# Editing a minibinder against an AAA family ATPase

The target is an AAA family ATPase from Pseudomonadota.

Target sequence: MTGAAGSGTSTLGRLLATRLGAVFQEADDIYWLDTTPPFQKKRSKEKRREMMSETIRDANFLVVAGSVMSWGEDIEDAFDAIVFLTAPARTRLERIKHRDIQQFGAVDPAFLEWAAQYDDGGMEGRSLARHNAWLAERSCPVLAIESIQEPDMLAQQVYDSLGLAQG

Starting minibinder sequence: HHPTPREQTFQALIEMYRLMREVRRRKLAAGEYRVRFLIDFGKLDASSSGSSSKAATAGLTPKQQLERAVRALDELIRELQ

Here is the predicted structure of the unmutated complex.
Amino acid sequence: MTGAAGSGTSTLGRLLATRLGAVFQEADDIYWLDTTPPFQKKRSKEKRREMMSETIRDANFLVVAGSVMSWGEDIEDAFDAIVFLTAPARTRLERIKHRDIQQFGAVDPAFLEWAAQYDDGGMEGRSLARHNAWLAERSCPVLAIESIQEPDMLAQQVYDSLGLAQG
Amino acid sequence: HHPTPREQTFQALIEMYRLMREVRRRKLAAGEYRVRFLIDFGKLDASSSGSSSKAATAGLTPKQQLERAVRALDELIRELQ
Repeated sequence: MTGAAGSGTSTLGRLLATRLGAVFQEADDIYWLDTTPPFQKKRSKEKRREMMSETIRDANFLVVAGSVMSWGEDIEDAFDAIVFLTAPARTRLERIKHRDIQQFGAVDPAFLEWAAQYDDGGMEGRSLARHNAWLAERSCPVLAIESIQEPDMLAQQVYDSLGLAQG
Repeated sequence: HHPTPREQTFQALIEMYRLMREVRRRKLAAGEYRVRFLIDFGKLDASSSGSSSKAATAGLTPKQQLERAVRALDELIRELQ
């Protein structure tokens, strides 16, 4: 379950960090409190900034995987480059958004207002637009890559092309 | 001919490695050895259930680490082209 447990994007980041001799940090390991099941409770913004600042201070060469949007400017502007990889799942979610707009137009205005208030997970197009606006505010180079493949497939292809056994 | 998903993935990897290599080259030329990359896959990948692991770097100075990373990236780009 290691590949699925680490997600394709975390697996790719960990692979690159290992190959390049970098410290690897998954943002979600700091973002979420350690609960059972996981991913239930967010760590406070103050504590997130503190923990990530320690990681940034302590590593000479650092790869962070995940999002640091809204973590505070000292974290958000700490990187020398950002790679934004949109996976096929994001493309599928844009199609879901399109269907939701069709479905939403058949629903009364109260549902529309409710859906707008659930912006983090309810309308992926709005989340993508917010993410792109955030990336545009960064002063470091940003490389946006659209991938047709799921992140796990990308990680497998990197493993295969480097001759590494998938662990 | 339409590129397969595999071919598109390889092109994306090459672009990413080239960016990482170029940033490191600029850092080396400026005498700066601390490098921070963010690989941002958006919140679509927030369902990760894995724990973080940190790769330890054997007793190299920051400059030596960066020089090794540049060589490794050059080799990766060469292998994928």

Every structure and binding outcome here is computed, and none has been measured.

## Trial 1: p.Ser47Asp

Does p.Ser47Asp leave the target bound more firmly in the prediction than the starting sequence does?

Result: No, about as firmly. Binder loop residue Ser47 only grazes target Phe39, and aspartate finds no steady partner. The pose shifts and contacts elsewhere drop away at no apparent cost. The starting design remains the parent sequence, on which the next edit is made.

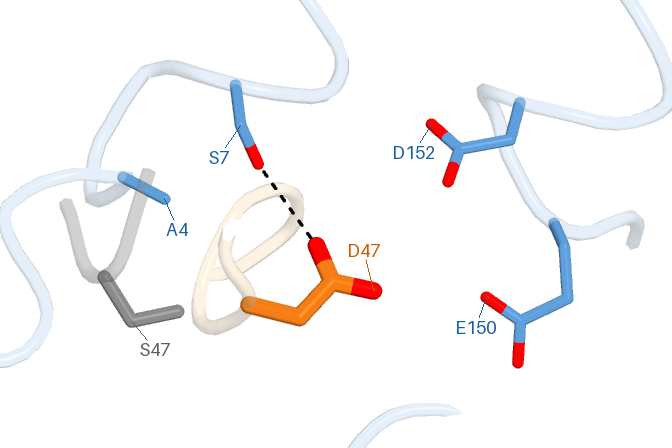
The p.Ser47Asp site, with the old binder overlaid on the new pose, the old side chain gray, the new one orange, and target Ala4, Ser7, Glu150 and Asp152 blue. Each close-up shows one of several predicted models, with close polar atoms joined by dashes; only those that persist from model to model count as bonds in the text.

## Trial 2: p.Phe41Leu

Would p.Phe41Leu help or hurt the modelled interaction?

Result: Neither, really. In this binder loop, leucine rests against target Thr9 and Leu85 just as phenylalanine does, which suggests that a hydrophobic side chain serves here without an aromatic ring. The edit is not kept.

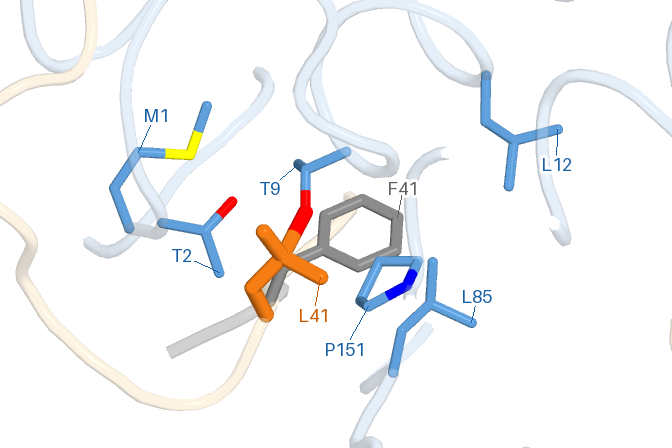
The p.Phe41Leu site with target Thr9, Leu12 and Leu85.

## Trial 3: p.Asp40Ser

Does p.Asp40Ser weaken the predicted interaction?

Result: No, it is essentially unaffected. Binder Asp40, on the first strand, makes backbone hydrogen bonds with target Val83 and Leu85 and also bonds to target His131. Serine preserves these, while trading contact with target Phe84 for a hydrogen bond to the backbone of target Gly66. The negative charge appears dispensable. The parent sequence stays.

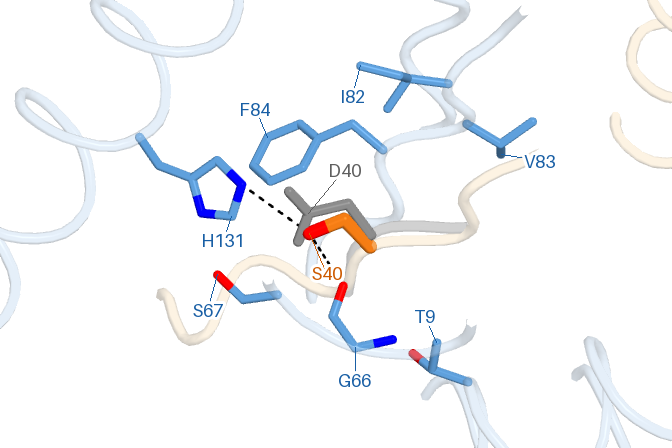
The p.Asp40Ser site with target Gly66, Val83, Phe84 and His131.

## Trial 4: p.Arg36Tyr

Should p.Arg36Tyr count as a predicted downgrade from the parent sequence?

Result: No, essentially a lateral move. On the binder's first strand, both side chains lie against target Ile56, Leu62 and Phe79 and hydrogen-bond to the target backbone at Ile56 and Ala59. The pose shifts and a bond to target Asn60 goes, but tyrosine seems to cover most of arginine's role. Arg36 stays.

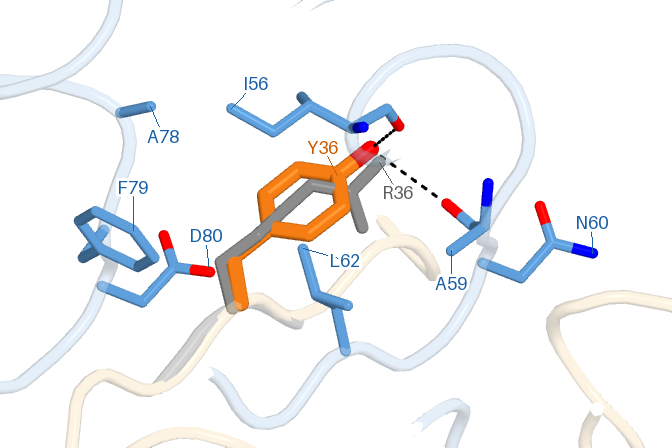
The p.Arg36Tyr site with target Ile56, Ala59, Leu62 and Phe79.

## Trial 5: p.Ile39Glu

Is the target expected to be held more firmly with p.Ile39Glu?

Result: No, far less firmly. Binder Ile39 sits against target Val63, while its strand backbone pairs with target Val64 and Gly66. The glutamate variant yields no reliable pose, so its contacts cannot be read. A likely cause is the cost of burying a charge in hydrophobic surroundings. The edit is dropped.

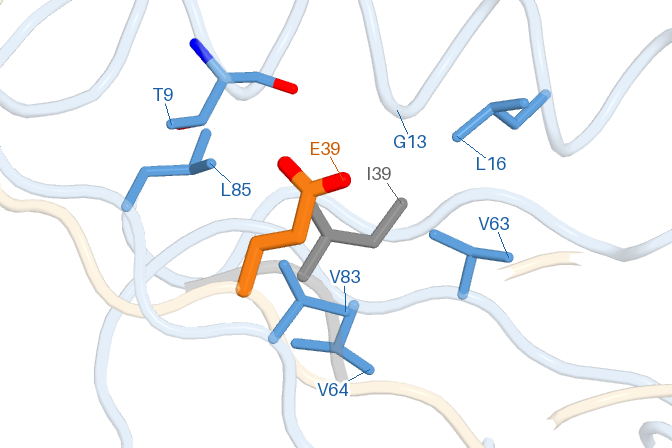
The p.Ile39Glu site with target Leu16, Val63, Val64 and Val83.

## Trial 6: p.Leu19Phe

Would p.Leu19Phe help or hurt predicted binding?

Result: Help, by a large margin. Leu19, on the binder's first helix, touches target Ala81 and Leu143. Phenylalanine keeps both and also reaches target Val83, Pro141 and Val142, so the larger ring plausibly fills this hydrophobic patch more completely.

The pose shifts too. Binder Leu13 meets target Leu16, and binder Tyr17 meets target Arg19 and Leu20, while some contacts go, including binder Ala12 with target Ile145. This variant becomes the parent sequence.

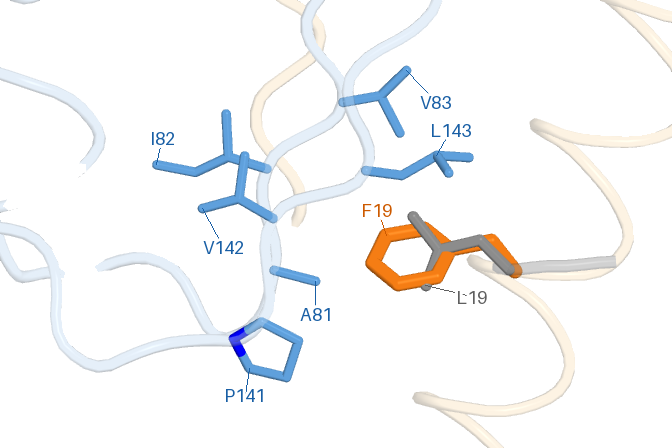
The p.Leu19Phe site with target Ala81, Val83, Pro141, Val142 and Leu143.

## Trial 7: p.Phe10Ala

Does p.Phe10Ala loosen the computed interaction?

Result: No, it barely changes. Phe10, on the binder's first helix, leans on target Val158 and Ser161, whereas alanine has no lasting contact. Nearby, binder Leu13 picks up target Leu12. The ring's contacts seem minor or easily replaced. The edit is not carried forward.

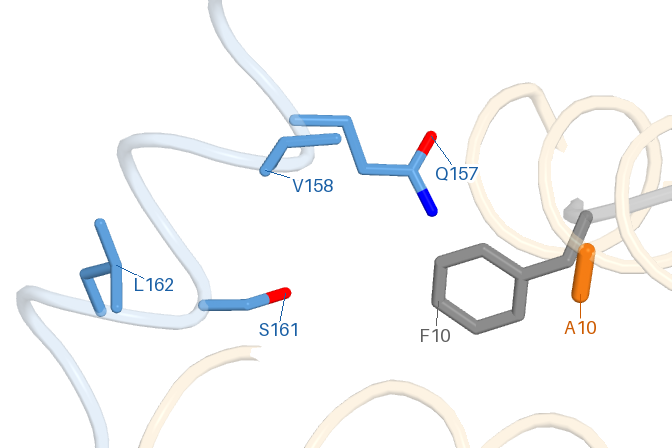
The p.Phe10Ala site with target Gln157, Val158, Ser161 and Leu162.

## Trial 8: p.Asp74Glu

Is p.Asp74Glu a step down in modelled binding?

Result: No, a step sideways. Asp74, on the binder's second helix, forms a salt bridge with target Arg19. Glutamate has the same charge but no steady partner in the shifted pose, suggesting that the bridge contributes little. The parent sequence is unchanged.

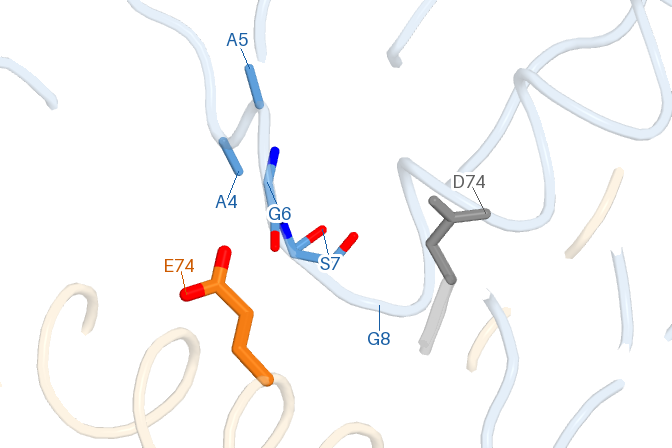
The p.Asp74Glu site, old binder overlaid on the new pose, with target Ala4 through Gly8.

## Trial 9: p.Thr57Ser

Does p.Thr57Ser give a firmer predicted hold than the parent sequence?

Result: No, about the same hold. Binder loop residue Thr57 has no stable target contact, and serine merely brushes target Ala165. Losing a methyl group at the fringe of the interface probably matters little. Thr57 stays.

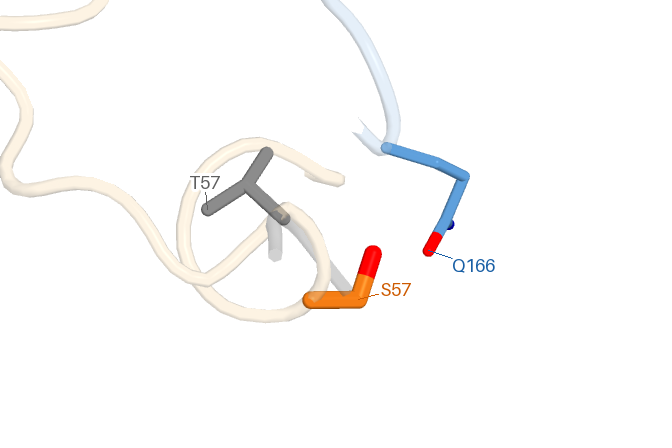
The p.Thr57Ser site, old binder overlaid on the new pose, with target Gln166.

## Trial 10: p.Phe10Val

Is p.Phe10Val expected to help or hurt the interaction?

Result: Neither, really. Like alanine, valine gives up the binder ring's contacts with target Val158 and Ser161, and this time binder Leu13 gains target Leu15. Both smaller residues are tolerated, so bulk seems optional here. The edit is set aside.

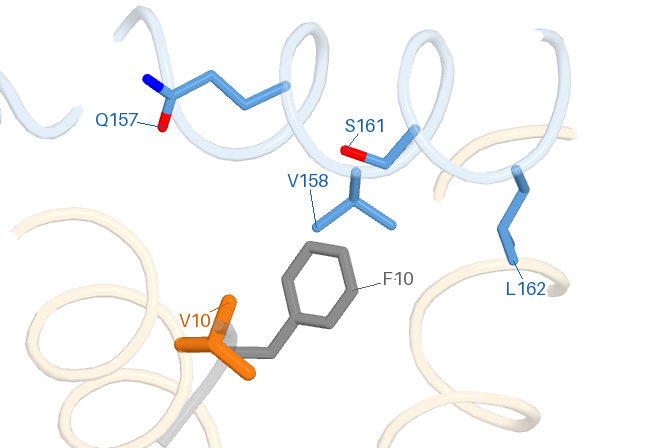
The p.Phe10Val site with target Gln157, Val158, Ser161 and Leu162.

## Trial 11: p.Tyr33Gln

Does p.Tyr33Gln weaken the modelled interaction?

Result: No, it is essentially unaffected. In the loop before the binder's first strand, either residue only skims target Asn60 and Phe61, so the ring probably has little packing to lose. The parent sequence stands.

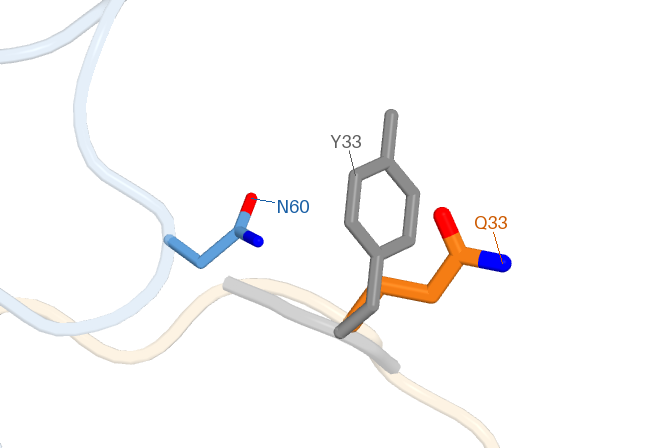
The p.Tyr33Gln site with target Asn60.

## Trial 12: p.Asp40Tyr

Should p.Asp40Tyr be considered a downgrade in predicted binding?

Result: Yes, a downgrade. Tyrosine keeps the binder strand's hydrogen bonds with target Val83, Leu85 and His131, and adds contact with target Gly66 and Ser67. However, the pose shifts, and binder Leu13 loses target Leu16 while binder Tyr17 loses target Arg19 and Leu20.

Since serine is tolerated here in the earlier parent sequence, bulk is a likelier cause than the missing charge. The edit is dropped.

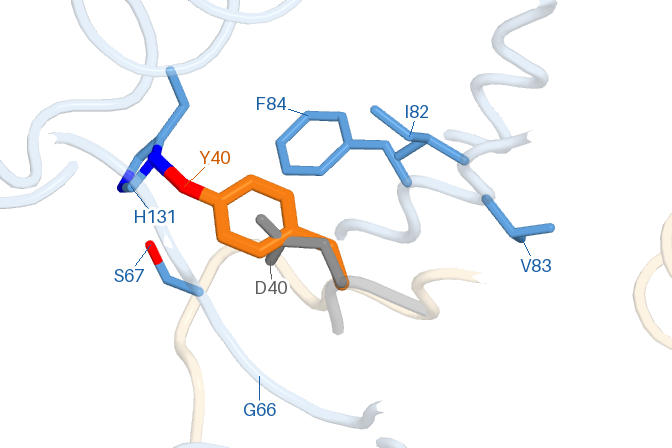
The p.Asp40Tyr site with target Gly66, Ser67, Phe84 and His131.

## Trial 13: p.Met16Tyr

Does the prediction show the target bound more firmly with p.Met16Tyr?

Result: No, less firmly. Met16, on the binder's first helix, nestles among target Leu16, Val83 and Ile145. Tyrosine trades target Ile145 for target Leu12, and the pose shifts. Despite some gains elsewhere, binder Leu13 parts from target Leu16, and binder Tyr17 from target Arg19 and Leu20. A rigid ring with a polar tip may fit this hydrophobic site less well than flexible methionine, which stays.

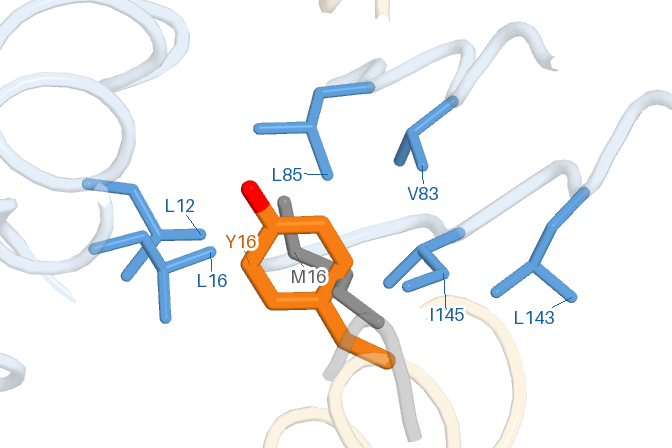
The p.Met16Tyr site with target Leu12, Leu16, Val83 and Ile145.

## Trial 14: p.Tyr17Phe

Would p.Tyr17Phe help or hurt computed binding?

Result: Neither. Removing the hydroxyl from this residue on the binder's first helix costs a hydrogen bond to target Arg19. Although the pose shifts, the ring still lies against target Leu16, Arg19 and Leu20, and the bond appears expendable. The edit is not kept.

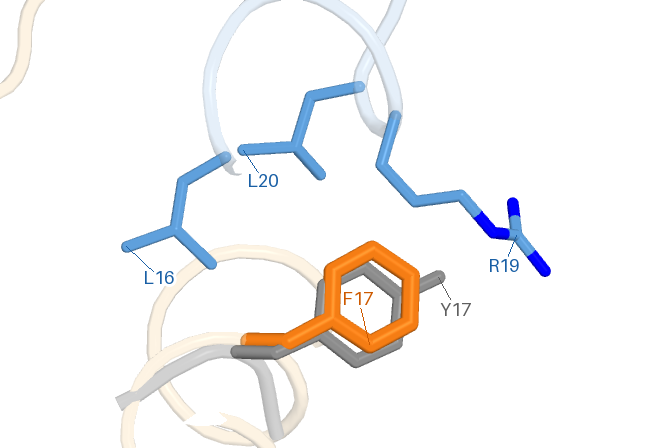
The p.Tyr17Phe site with target Leu16, Arg19 and Leu20.

## Trial 15: p.Arg24Ile

Does p.Arg24Ile weaken the predicted interaction?

Result: No, it tightens. Arg24, on the binder's first helix, hydrogen-bonds to the backbone of target Leu20. Isoleucine instead settles against target Phe61, whose ring plausibly suits a compact hydrophobic neighbor better than a long, charged one.

As the pose shifts, binder Phe37 also meets target Phe61, and the backbone of binder Tyr33 bonds to target Asn60. Binder Leu13 exchanges target Leu16 for Leu154, and binder Phe10 leaves target Val158 and Ser161. This variant becomes the parent sequence.

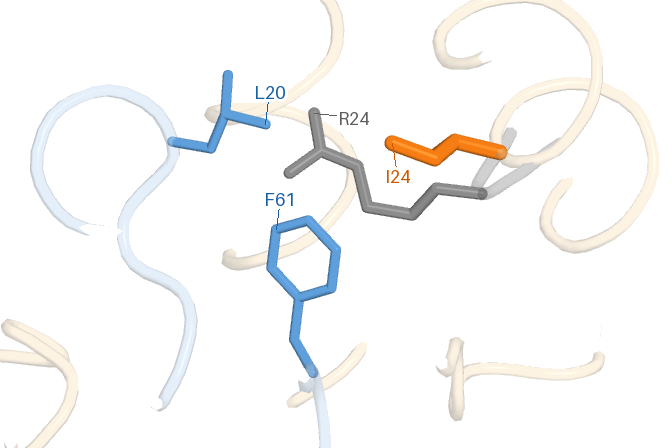
The p.Arg24Ile site with target Leu20 and Phe61.

## Trial 16: p.Asp45Ala

Is p.Asp45Ala a modelled downgrade from the parent sequence?

Result: No, essentially a lateral move. Binder loop residue Asp45 touches target Ser7, and alanine has no consistent partner. Other contacts rearrange, with binder Leu44 moving from target Arg92 to target Leu85, suggesting an adaptable loop. The edit is not carried forward.

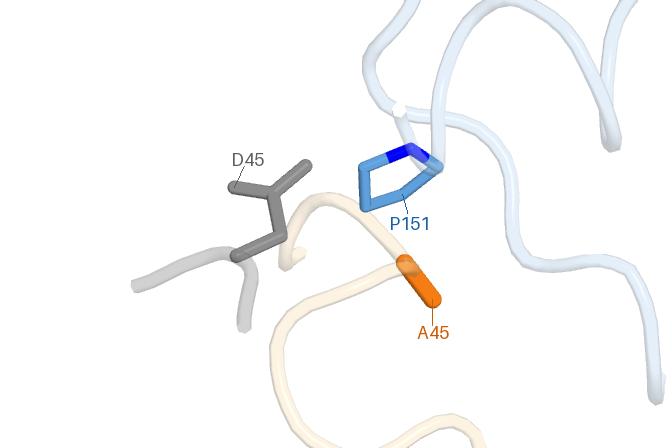
The p.Asp45Ala site, old binder overlaid on the new pose, with target Pro151.

## The resulting design

The best design carries p.Leu19Phe and p.Arg24Ile. Its predicted binding is far better than that of the starting sequence, and its interface is modelled with confidence.

Final sequence: HHPTPREQTFQALIEMYRFMREVIRRKLAAGEYRVRFLIDFGKLDASSSGSSSKAATAGLTPKQQLERAVRALDELIRELQ

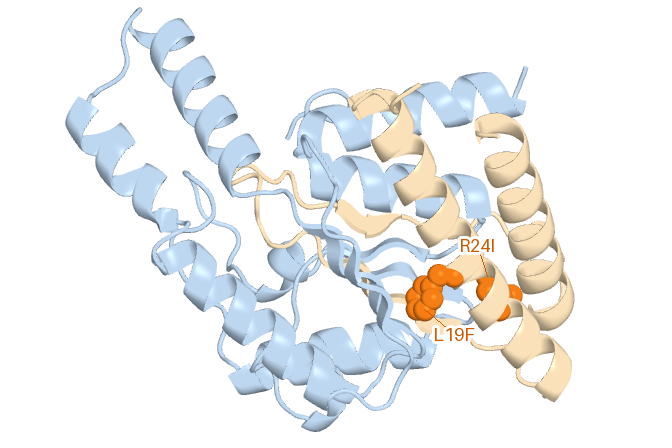
The whole final complex, with the target pale blue, the binder pale orange, and the side chains from p.Leu19Phe and p.Arg24Ile as orange spheres.

## What this target wants from a binder

The predictions favor a binder strand, Val35 to Asp40, whose backbone pairs with target Asn60 to Gly66 on one side and target Asp80 to Leu85 on the other. Binder Val35, Phe37, Leu38 and Ile39 supply hydrophobic packing, though of these only Ile39 is tested. Binder position 36 accepts arginine or tyrosine, and position 40 suits a small polar residue such as aspartate or serine.

On the binder's first helix, the predictions favor hydrophobic side chains matched to their sites: flexible methionine at 16, phenylalanine at 19 against the target patch around Val83 and Leu143, and isoleucine at 24 against target Phe61. The edits tried at binder positions 10, 17, 33, 41, 45, 47, 57 and 74 make little predicted difference, even where a hydrogen bond or salt bridge is lost.

The changes to avoid, on these predictions, are a negative charge at binder position 39 and tyrosine at 16 or 40. A larger side chain seems to pay only where it fills a site without costing more packing elsewhere.